# Mutating a minibinder against a Leeia acetyltransferase

The target was ribosomal protein S18-alanine N-acetyltransferase from Leeia, an enzyme of the kind that acetylates the N-terminus of ribosomal protein S18.

Target sequence: MKLQKLTDRWLDNLIELDAAASEWPWLRTQYLGSFEHHDAVYGWVDRDTLCGLAVVQYVLDEANLLNFAIAAEYQGQGFGKHWMQCVIQEARDKHASQTMFLEVRAGNAAAIKLYTRSGFVQTGLRKAYYPARNGREDAICMSLIMSDNLVTLEPAHG

The starting design, a 90-residue helical minibinder: SDERRERLFRELEKLVDFVREVVGDDEELYEQFLALLAEFLRSGESEMKRNGRALLRFSMREMVPDLDPEDRIQMLRLMNSFEKALEKVQ

Structure prediction before any mutation:
């Protein structure tokens, strides 16, 4: 599994993957905005097929995971954790990030499970943060401390 | 050097304008931001990066978590652009 920084030539692939994989996919305009404003858009690409995506923004020693998805056919098989580890490692090694933050819809049990298994912990709750079909949905705020002592996606030594 | 400094202040102006738009009604928070901005604007060359980073860290800790999702993304972009310009000074 190899992390690649994507250009806007992948726009249609990003939209297609997200729409098939996510209940609340990003809009085309959100991806265009990320490319225009130089957000880090990453892909897991296998033989020209986009299998996973992540959108990350870096400020100081912090990373903000704005979007994350795995193609539907790879879900529930451990590939999401491996892809997340690639994204975390990129942030730590190439951007000197010490902490990664994200927000996730409280009803997105699959994503919360993935983030928890990847070492994220809940740090807060924001009531009525996301728009939803019939009102608004809470966000769970999560963070991962990426110091050498705390970033453990493979506790194989144990 | 003059071009890098001019770009830095252009990126700062964009950030300040957006902060005023989204948190200007919170007088206490906005006054705290303005105090850090004033420290940055008074910086000599040896202090500029430190004071610019302090402004960014305050914004990240005290403002970004409370913004709506769209505003949060835009704030982080403006902060990143300012930081990039700040790193190029000197």
């Amino acid at each position: 599994m190899k992390l690649q920084k994507l250009t806007d030539r992948w726009l249609d692939n990003l939209i297609e993957l997200d729409a098939a994989a996510s209940e609340w996919p990003w809009l085309r305009t959100q991806y265009l905005g990320s490319f225009e404003h130089h957000d880090a858009v990453y892909g897991w690409v296998d033989r020209d097929t986009l299998c996973g995506l992540a959108v990350v923004q870096y400020v100081l020693d912090e990373a903000n995971l704005l979007n994350f998805a795995i193609a539907a056919e790879y879900q529930g098989q451990g590939f999401g954790k491996h892809w997340m580890q690639c994204v975390i490692q990129e942030a730590r090694d190439k951007h000197a990030s010490q902490t990664m933050f994200l927000e996730v819809r409280a009803g997105n049990a699959a994503a919360i499970k993935l983030y928890t298994r990847s070492g994220f912990v809940q740090t807060g709750l924001r009531k009525a943060y996301y728009p939803a079909r019939n009102g608004r949905e809470d966000a769970i705020c999560m963070s991962l401390i990426m110091s050498d002592n705390l970033v453990t996606l493979e506790p194989a030594h144990g | 050097s003059d071009e890098r400094r001019e770009r830095l202040f252009r990126e700062l102006e964009k950030l300040v304008d957006f902060v005023r738009e989204v948190v200007g009604d919170d007088e206490e928070l906005y006054e705290q931001f303005l105090a850090l901005l004033a420290e940055f604007l008074r910086s000599g060359e040896s202090e500029m990066k430190r004071n610019g980073r302090a402004l960014l860290r305050f914004s990240m800790r005290e403002m970004v978590p409370d913004l709506d999702p769209e505003d949060r993304i835009q704030m982080l972009r403006l902060m990143n652009s300012f930081e990039k310009a700040l790193e190029k000074v000197q």

The site centered on the target's strand and loop residues from Q57 to L66, where hydrophobic V59 and L60 sat beside acidic D61 and E62. Around them lay a helix bearing S34 and H37, the loop residue D39, and a patch formed by E103, R126 and Y129. The binder faced this surface with helices 3 and 4. All structures and binding outcomes here were computed rather than measured.

1. Adopting D68G, in the binder's loop between helices 3 and 4, was predicted to tighten its hold on the target. Both aspartate and glycine only grazed target Y129, but nearby binder R72 gained a hydrogen bond to target N64 and packing against target E103. Glycine's flexibility may have let the start of helix 4 settle more closely. The mutation was kept.

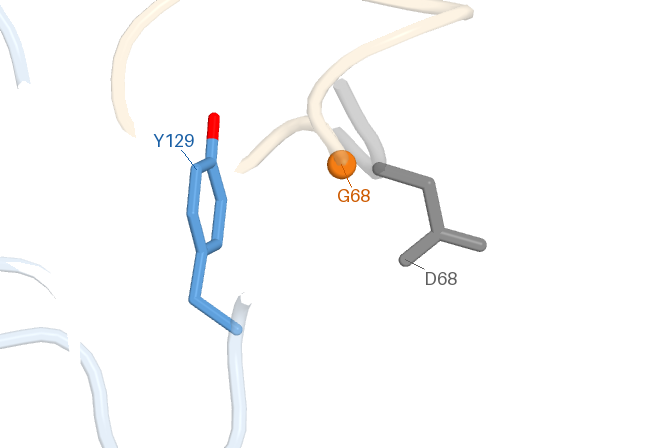
D68G beside target Y129, with the old side chain in gray, the new residue in orange and target residues in blue. Only one of the repeated predictions is pictured each time, with dashes for its possible hydrogen bonds; the text counts only contacts that most of the models share.

2. The mutant combining D66N, at the end of helix 3, with P69D, at the start of helix 4, had lower predicted affinity than the best design so far. Binder residue 66 still brushed target R126, and residue 69 still rested on target Y129, so the contacts did not explain the decline. Proline may suit an aromatic neighbor better than aspartate does, but neither mutation was tried alone. Both were dropped.

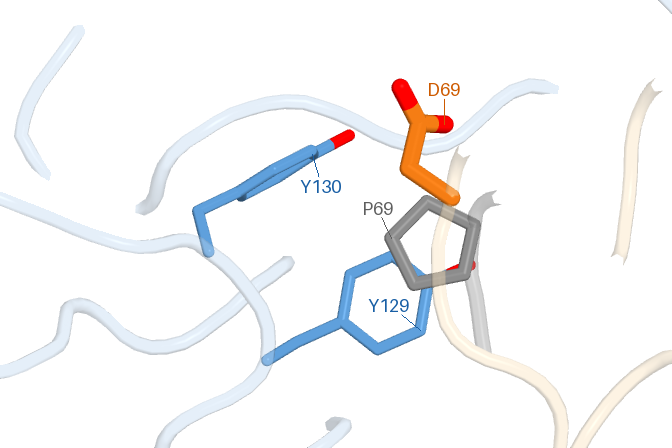
P69D with target Y129 and Y130.

3. What R77P, in helix 4, did to predicted binding was reduce it drastically. The arginine had lain against target G33, H37 and D39, with a hydrogen bond to S34 and a salt bridge to D39. The mutant could not be placed reliably on the target and was discarded. Proline offers none of that polar chemistry and, lacking a backbone NH, probably disrupted the helix as well.

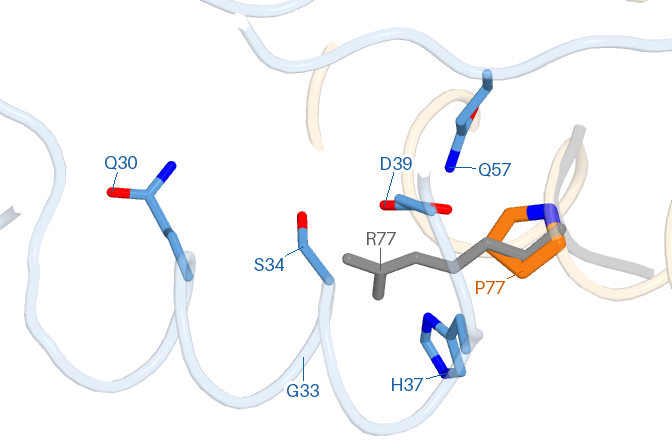
R77P with target G33, S34, H37 and D39.

4. R61F in helix 3 and N80D in helix 4 together made the binder far inferior to the best design so far, by prediction. Binder R61 had formed a salt bridge with target E62, and binder N80 a hydrogen bond to the backbone of target Y58. No dependable bound arrangement emerged, and the pair was rejected. Removing a positive charge while adding a negative one plausibly suited this acidic site poorly.

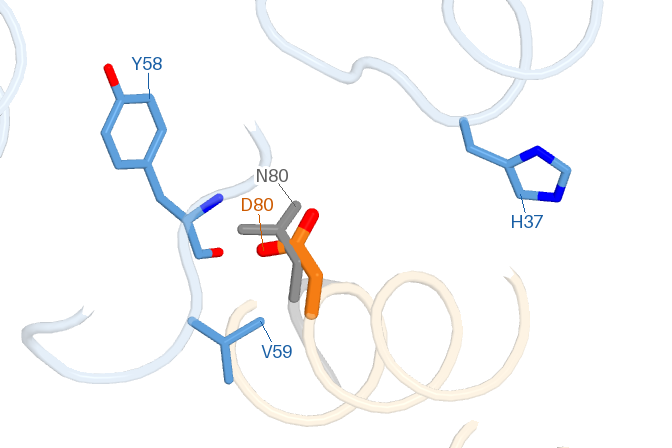
N80D with target H37, Y58 and V59.

5. With I73Q and R77F, both in helix 4, the target was expected to be held much more weakly. Binder Q73 preserved the isoleucine's contacts with target Q57 and L66 and added a hydrogen bond to S34. Binder F77, however, touched only target H37, giving up the arginine's other contacts, including the D39 salt bridge. Binder M60 also came away from target L60. The result fit a need for arginine at 77, though the paired mutations left the cause uncertain. Neither was kept.

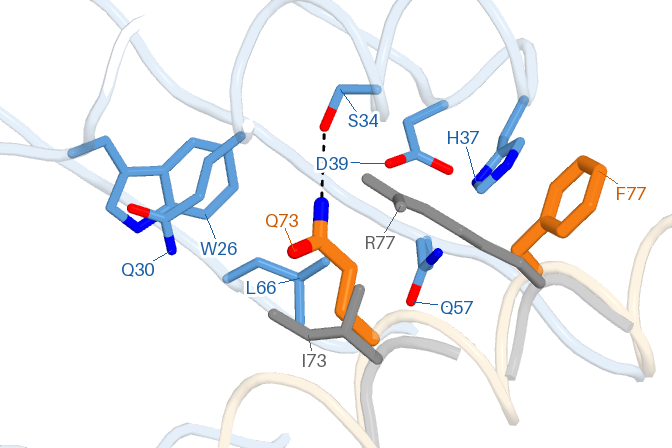
R77F and I73Q with target S34, H37, D39, Q57 and L66.

6. N80S, in helix 4, roughly retained the computed affinity of the best design so far. Serine made the same hydrogen bond to the backbone of target Y58 and also nestled against target Q57. Either small polar side chain apparently could do this job, and asparagine stayed.

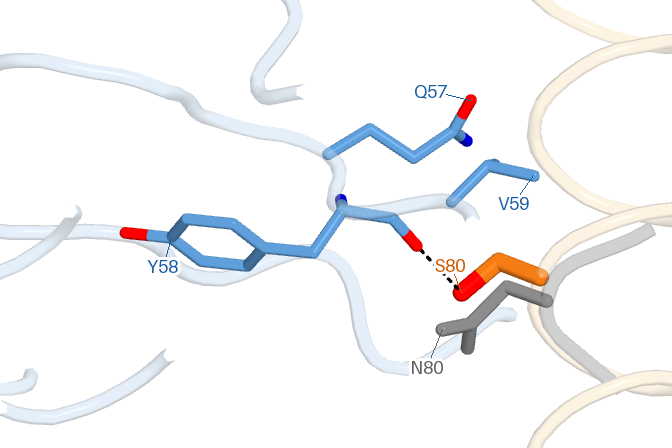
N80S with target Q57, Y58 and V59.

7. The effect of G68Y, in the binder's loop, was to reduce predicted binding. Tyrosine merely skimmed target Y129 and R136, although binder P69 picked up contact with target Y130. Glycine had now outperformed both aspartate and tyrosine, suggesting that backbone freedom mattered more here than a side chain. G68 remained.

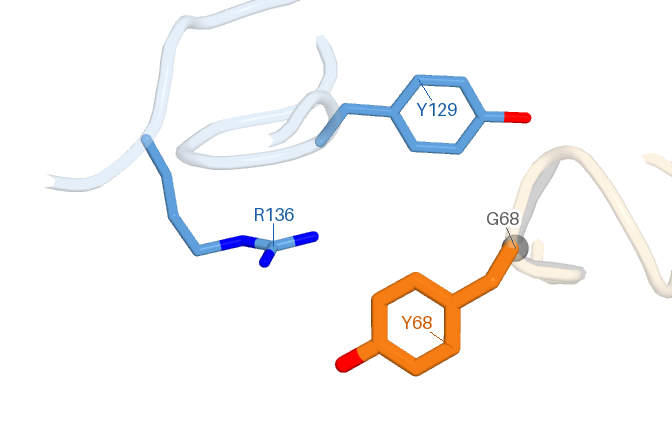
G68Y with target Y129 and R136.

8. In modelled binding, R72K in helix 4 made the binder far superior to the best design so far. Lysine kept the arginine's hydrogen bond to target N64, along with its packing and salt bridge at target E103. The difference appeared nearby, where binder D66 and L67 gained backbone hydrogen bonds to target R126. A slimmer cation may have satisfied E103 while leaving room for the loop to approach R126. K72 was carried forward alongside G68.

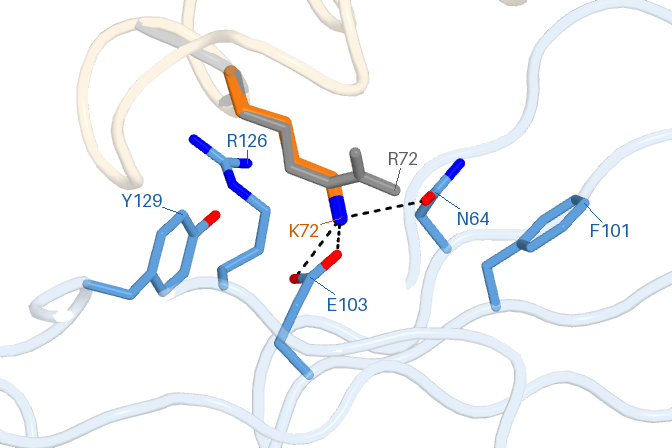
R72K with target N64, F101, E103, R126 and Y129.

9. Introducing L56A in helix 3 was predicted to loosen the binder's grip. Alanine still touched target L60, as leucine had, but presumably covered less of that hydrophobic side chain. Farther away, binder R77 lost its packing against target D39. Leucine was retained.

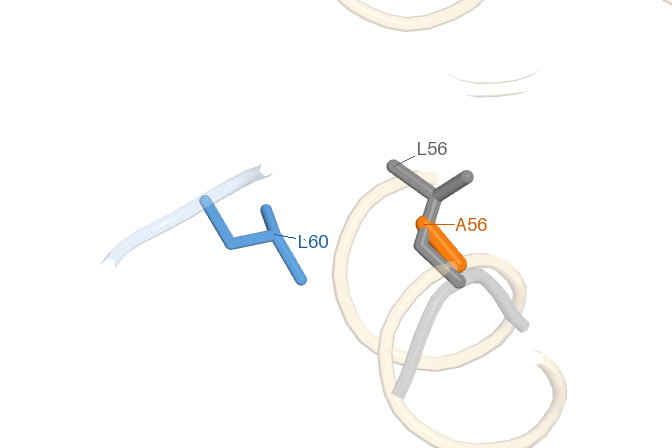
L56A with target L60.

10. With M60L in helix 3 and Q74M in helix 4, predicted affinity improved over the best design so far. The binder's new L60 lay against target V59, L60 and E62, just as methionine had. Binder M74 reached target H37, whereas glutamine had found no lasting partner. Either that added contact or a snugger leucine could have been responsible, and both mutations were kept.

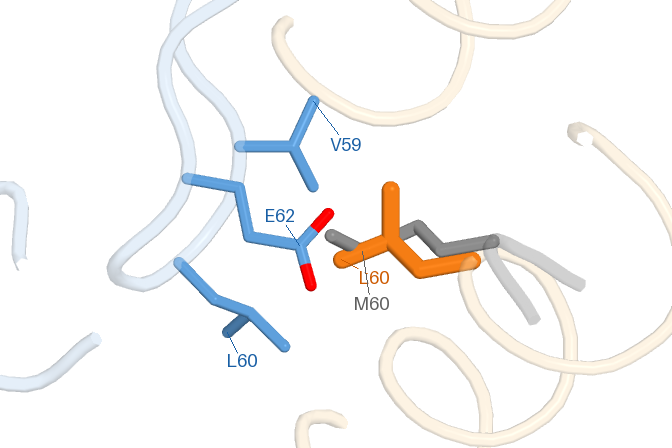
Binder M60L with target V59, L60 and E62.

11. V23I in helix 1 and V89I near the binder's C-terminus did essentially nothing to predicted binding. Neither position engaged the target consistently, before or after. Elsewhere, binder R61 gained a salt bridge to target E62 and binder N80 gained contacts with target Q57, while binder I73 lost its backbone hydrogen bond to Q57. These shifts brought no evident net benefit, so the valines stayed.

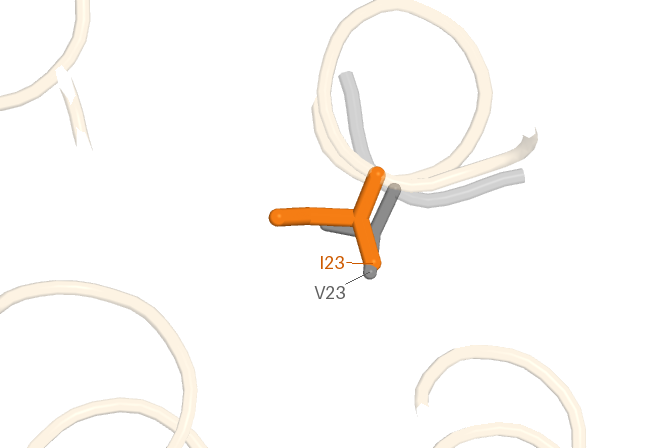
V23I, with no target residue near enough to be drawn.

12. P65E in helix 3 and E83M in helix 4 left the binder far inferior to the best design so far in computed binding. Binder residue 65 lost its backbone hydrogen bond to target R126. Binder M83 still leaned on target L60 but lacked the glutamate's hydrogen bond to that residue's backbone. The binder shifted: its R53 and R57 left target L60, and R53 replaced R57 as the partner of target D61. New contacts from binder L56 to target V59 and binder L60 to target R126 evidently did not compensate. Either mutation may have released an anchor, and both were dropped.

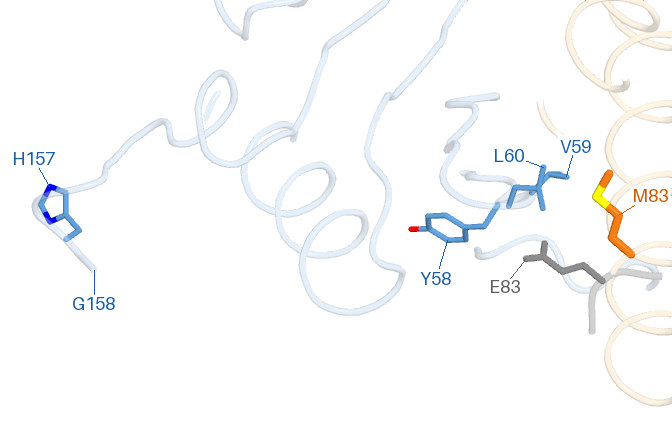
E83M with target Y58, V59 and L60.

13. With L60R in the binder's helix 3, a weaker hold on the target was expected. Arginine formed a salt bridge with target E62 but abandoned the leucine's packing against target V59 and L60, while binder R57 lost its own bridge to E62. The mutant seemed to sacrifice hydrophobic contact just to take over a neighbor's partner, and it was set aside.

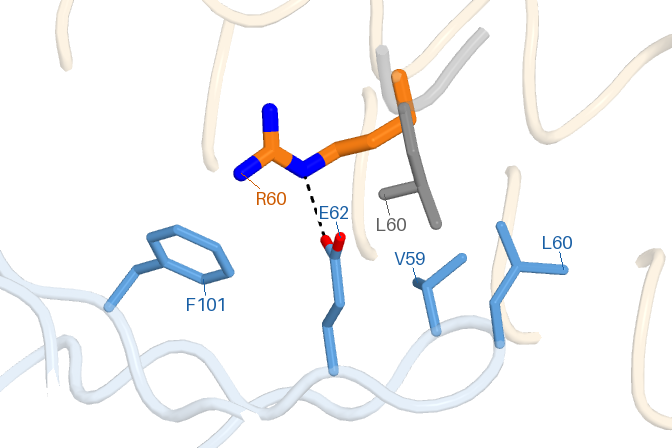
Binder L60R with target V59, L60, E62 and F101.

14. For D66S, at the end of helix 3, predicted affinity stayed about level with the best design so far. Serine, like aspartate, made only glancing contact with target R126, suggesting that a negative charge here contributed little. Aspartate was left in place.

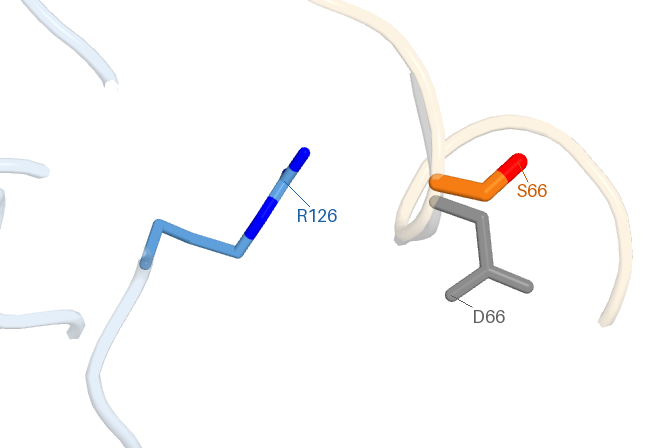
D66S with target R126.

15. What L60Y, in the binder's helix 3, did to modelled binding was cut it sharply. Tyrosine kept contact with target V59 and E62, reached F101 and hydrogen-bonded to N64, but no longer touched target L60. Binder R57 again lost its salt bridge to target E62. Methionine and leucine had preserved both interactions, whereas arginine and tyrosine had not, so the position appeared to suit a medium-sized aliphatic side chain. Leucine stayed.

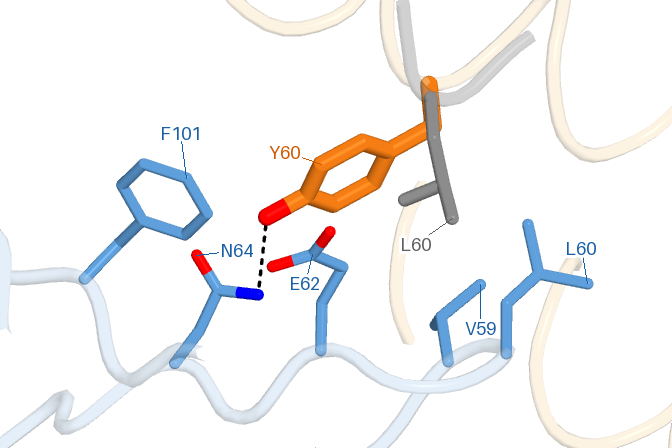
Binder L60Y with target V59, L60, E62, N64 and F101.

The best design overall was mutant 10, carrying M60L, D68G, R72K and Q74M. It was predicted to bind far better than the starting design, with a confidently modelled interface.

Final sequence: SDERRERLFRELEKLVDFVREVVGDDEELYEQFLALLAEFLRSGESEMKRNGRALLRFSLREMVPDLGPEDKIMMLRLMNSFEKALEKVQ

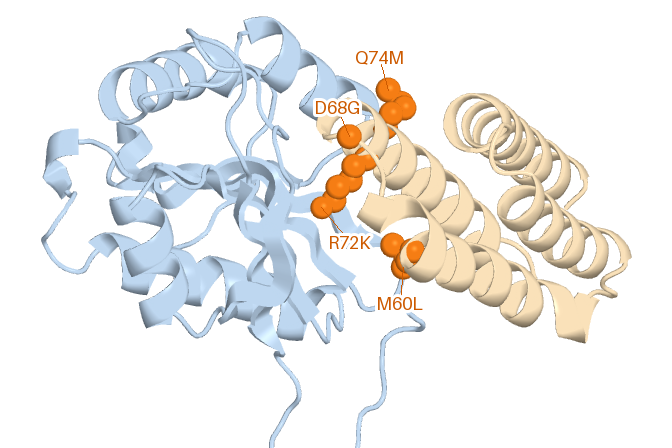
The final complex, with the target in pale blue, the binder in pale orange and the side chains changed from the start as orange spheres.

Against this target, the predictions favored hydrophobic cover for V59 and L60, supplied by binder L56, L60 and M79 with help from R53 and R57. Along helix 4, binder I73 on target L66, M74 on target H37 and L76 on target Q57 and N64 extended the packing. They also favored positive side chains opposite the target's acids: binder R57 for D61 and E62, R77 for D39, and lysine rather than arginine at 72 for E103.

The preferred designs met the target backbone at Y58 with a small polar residue at binder position 80, and at L60 with binder E83. Near target R126 and Y129, they had a turn containing G68, flanked by P65 and P69, though the prolines and E83 were changed only in paired mutations. The predictions argued against shrinking binder L56, putting arginine or tyrosine at 60, adding bulk at 68 or giving up R77, and more generally against gaining a new contact at the cost of established packing and salt bridges.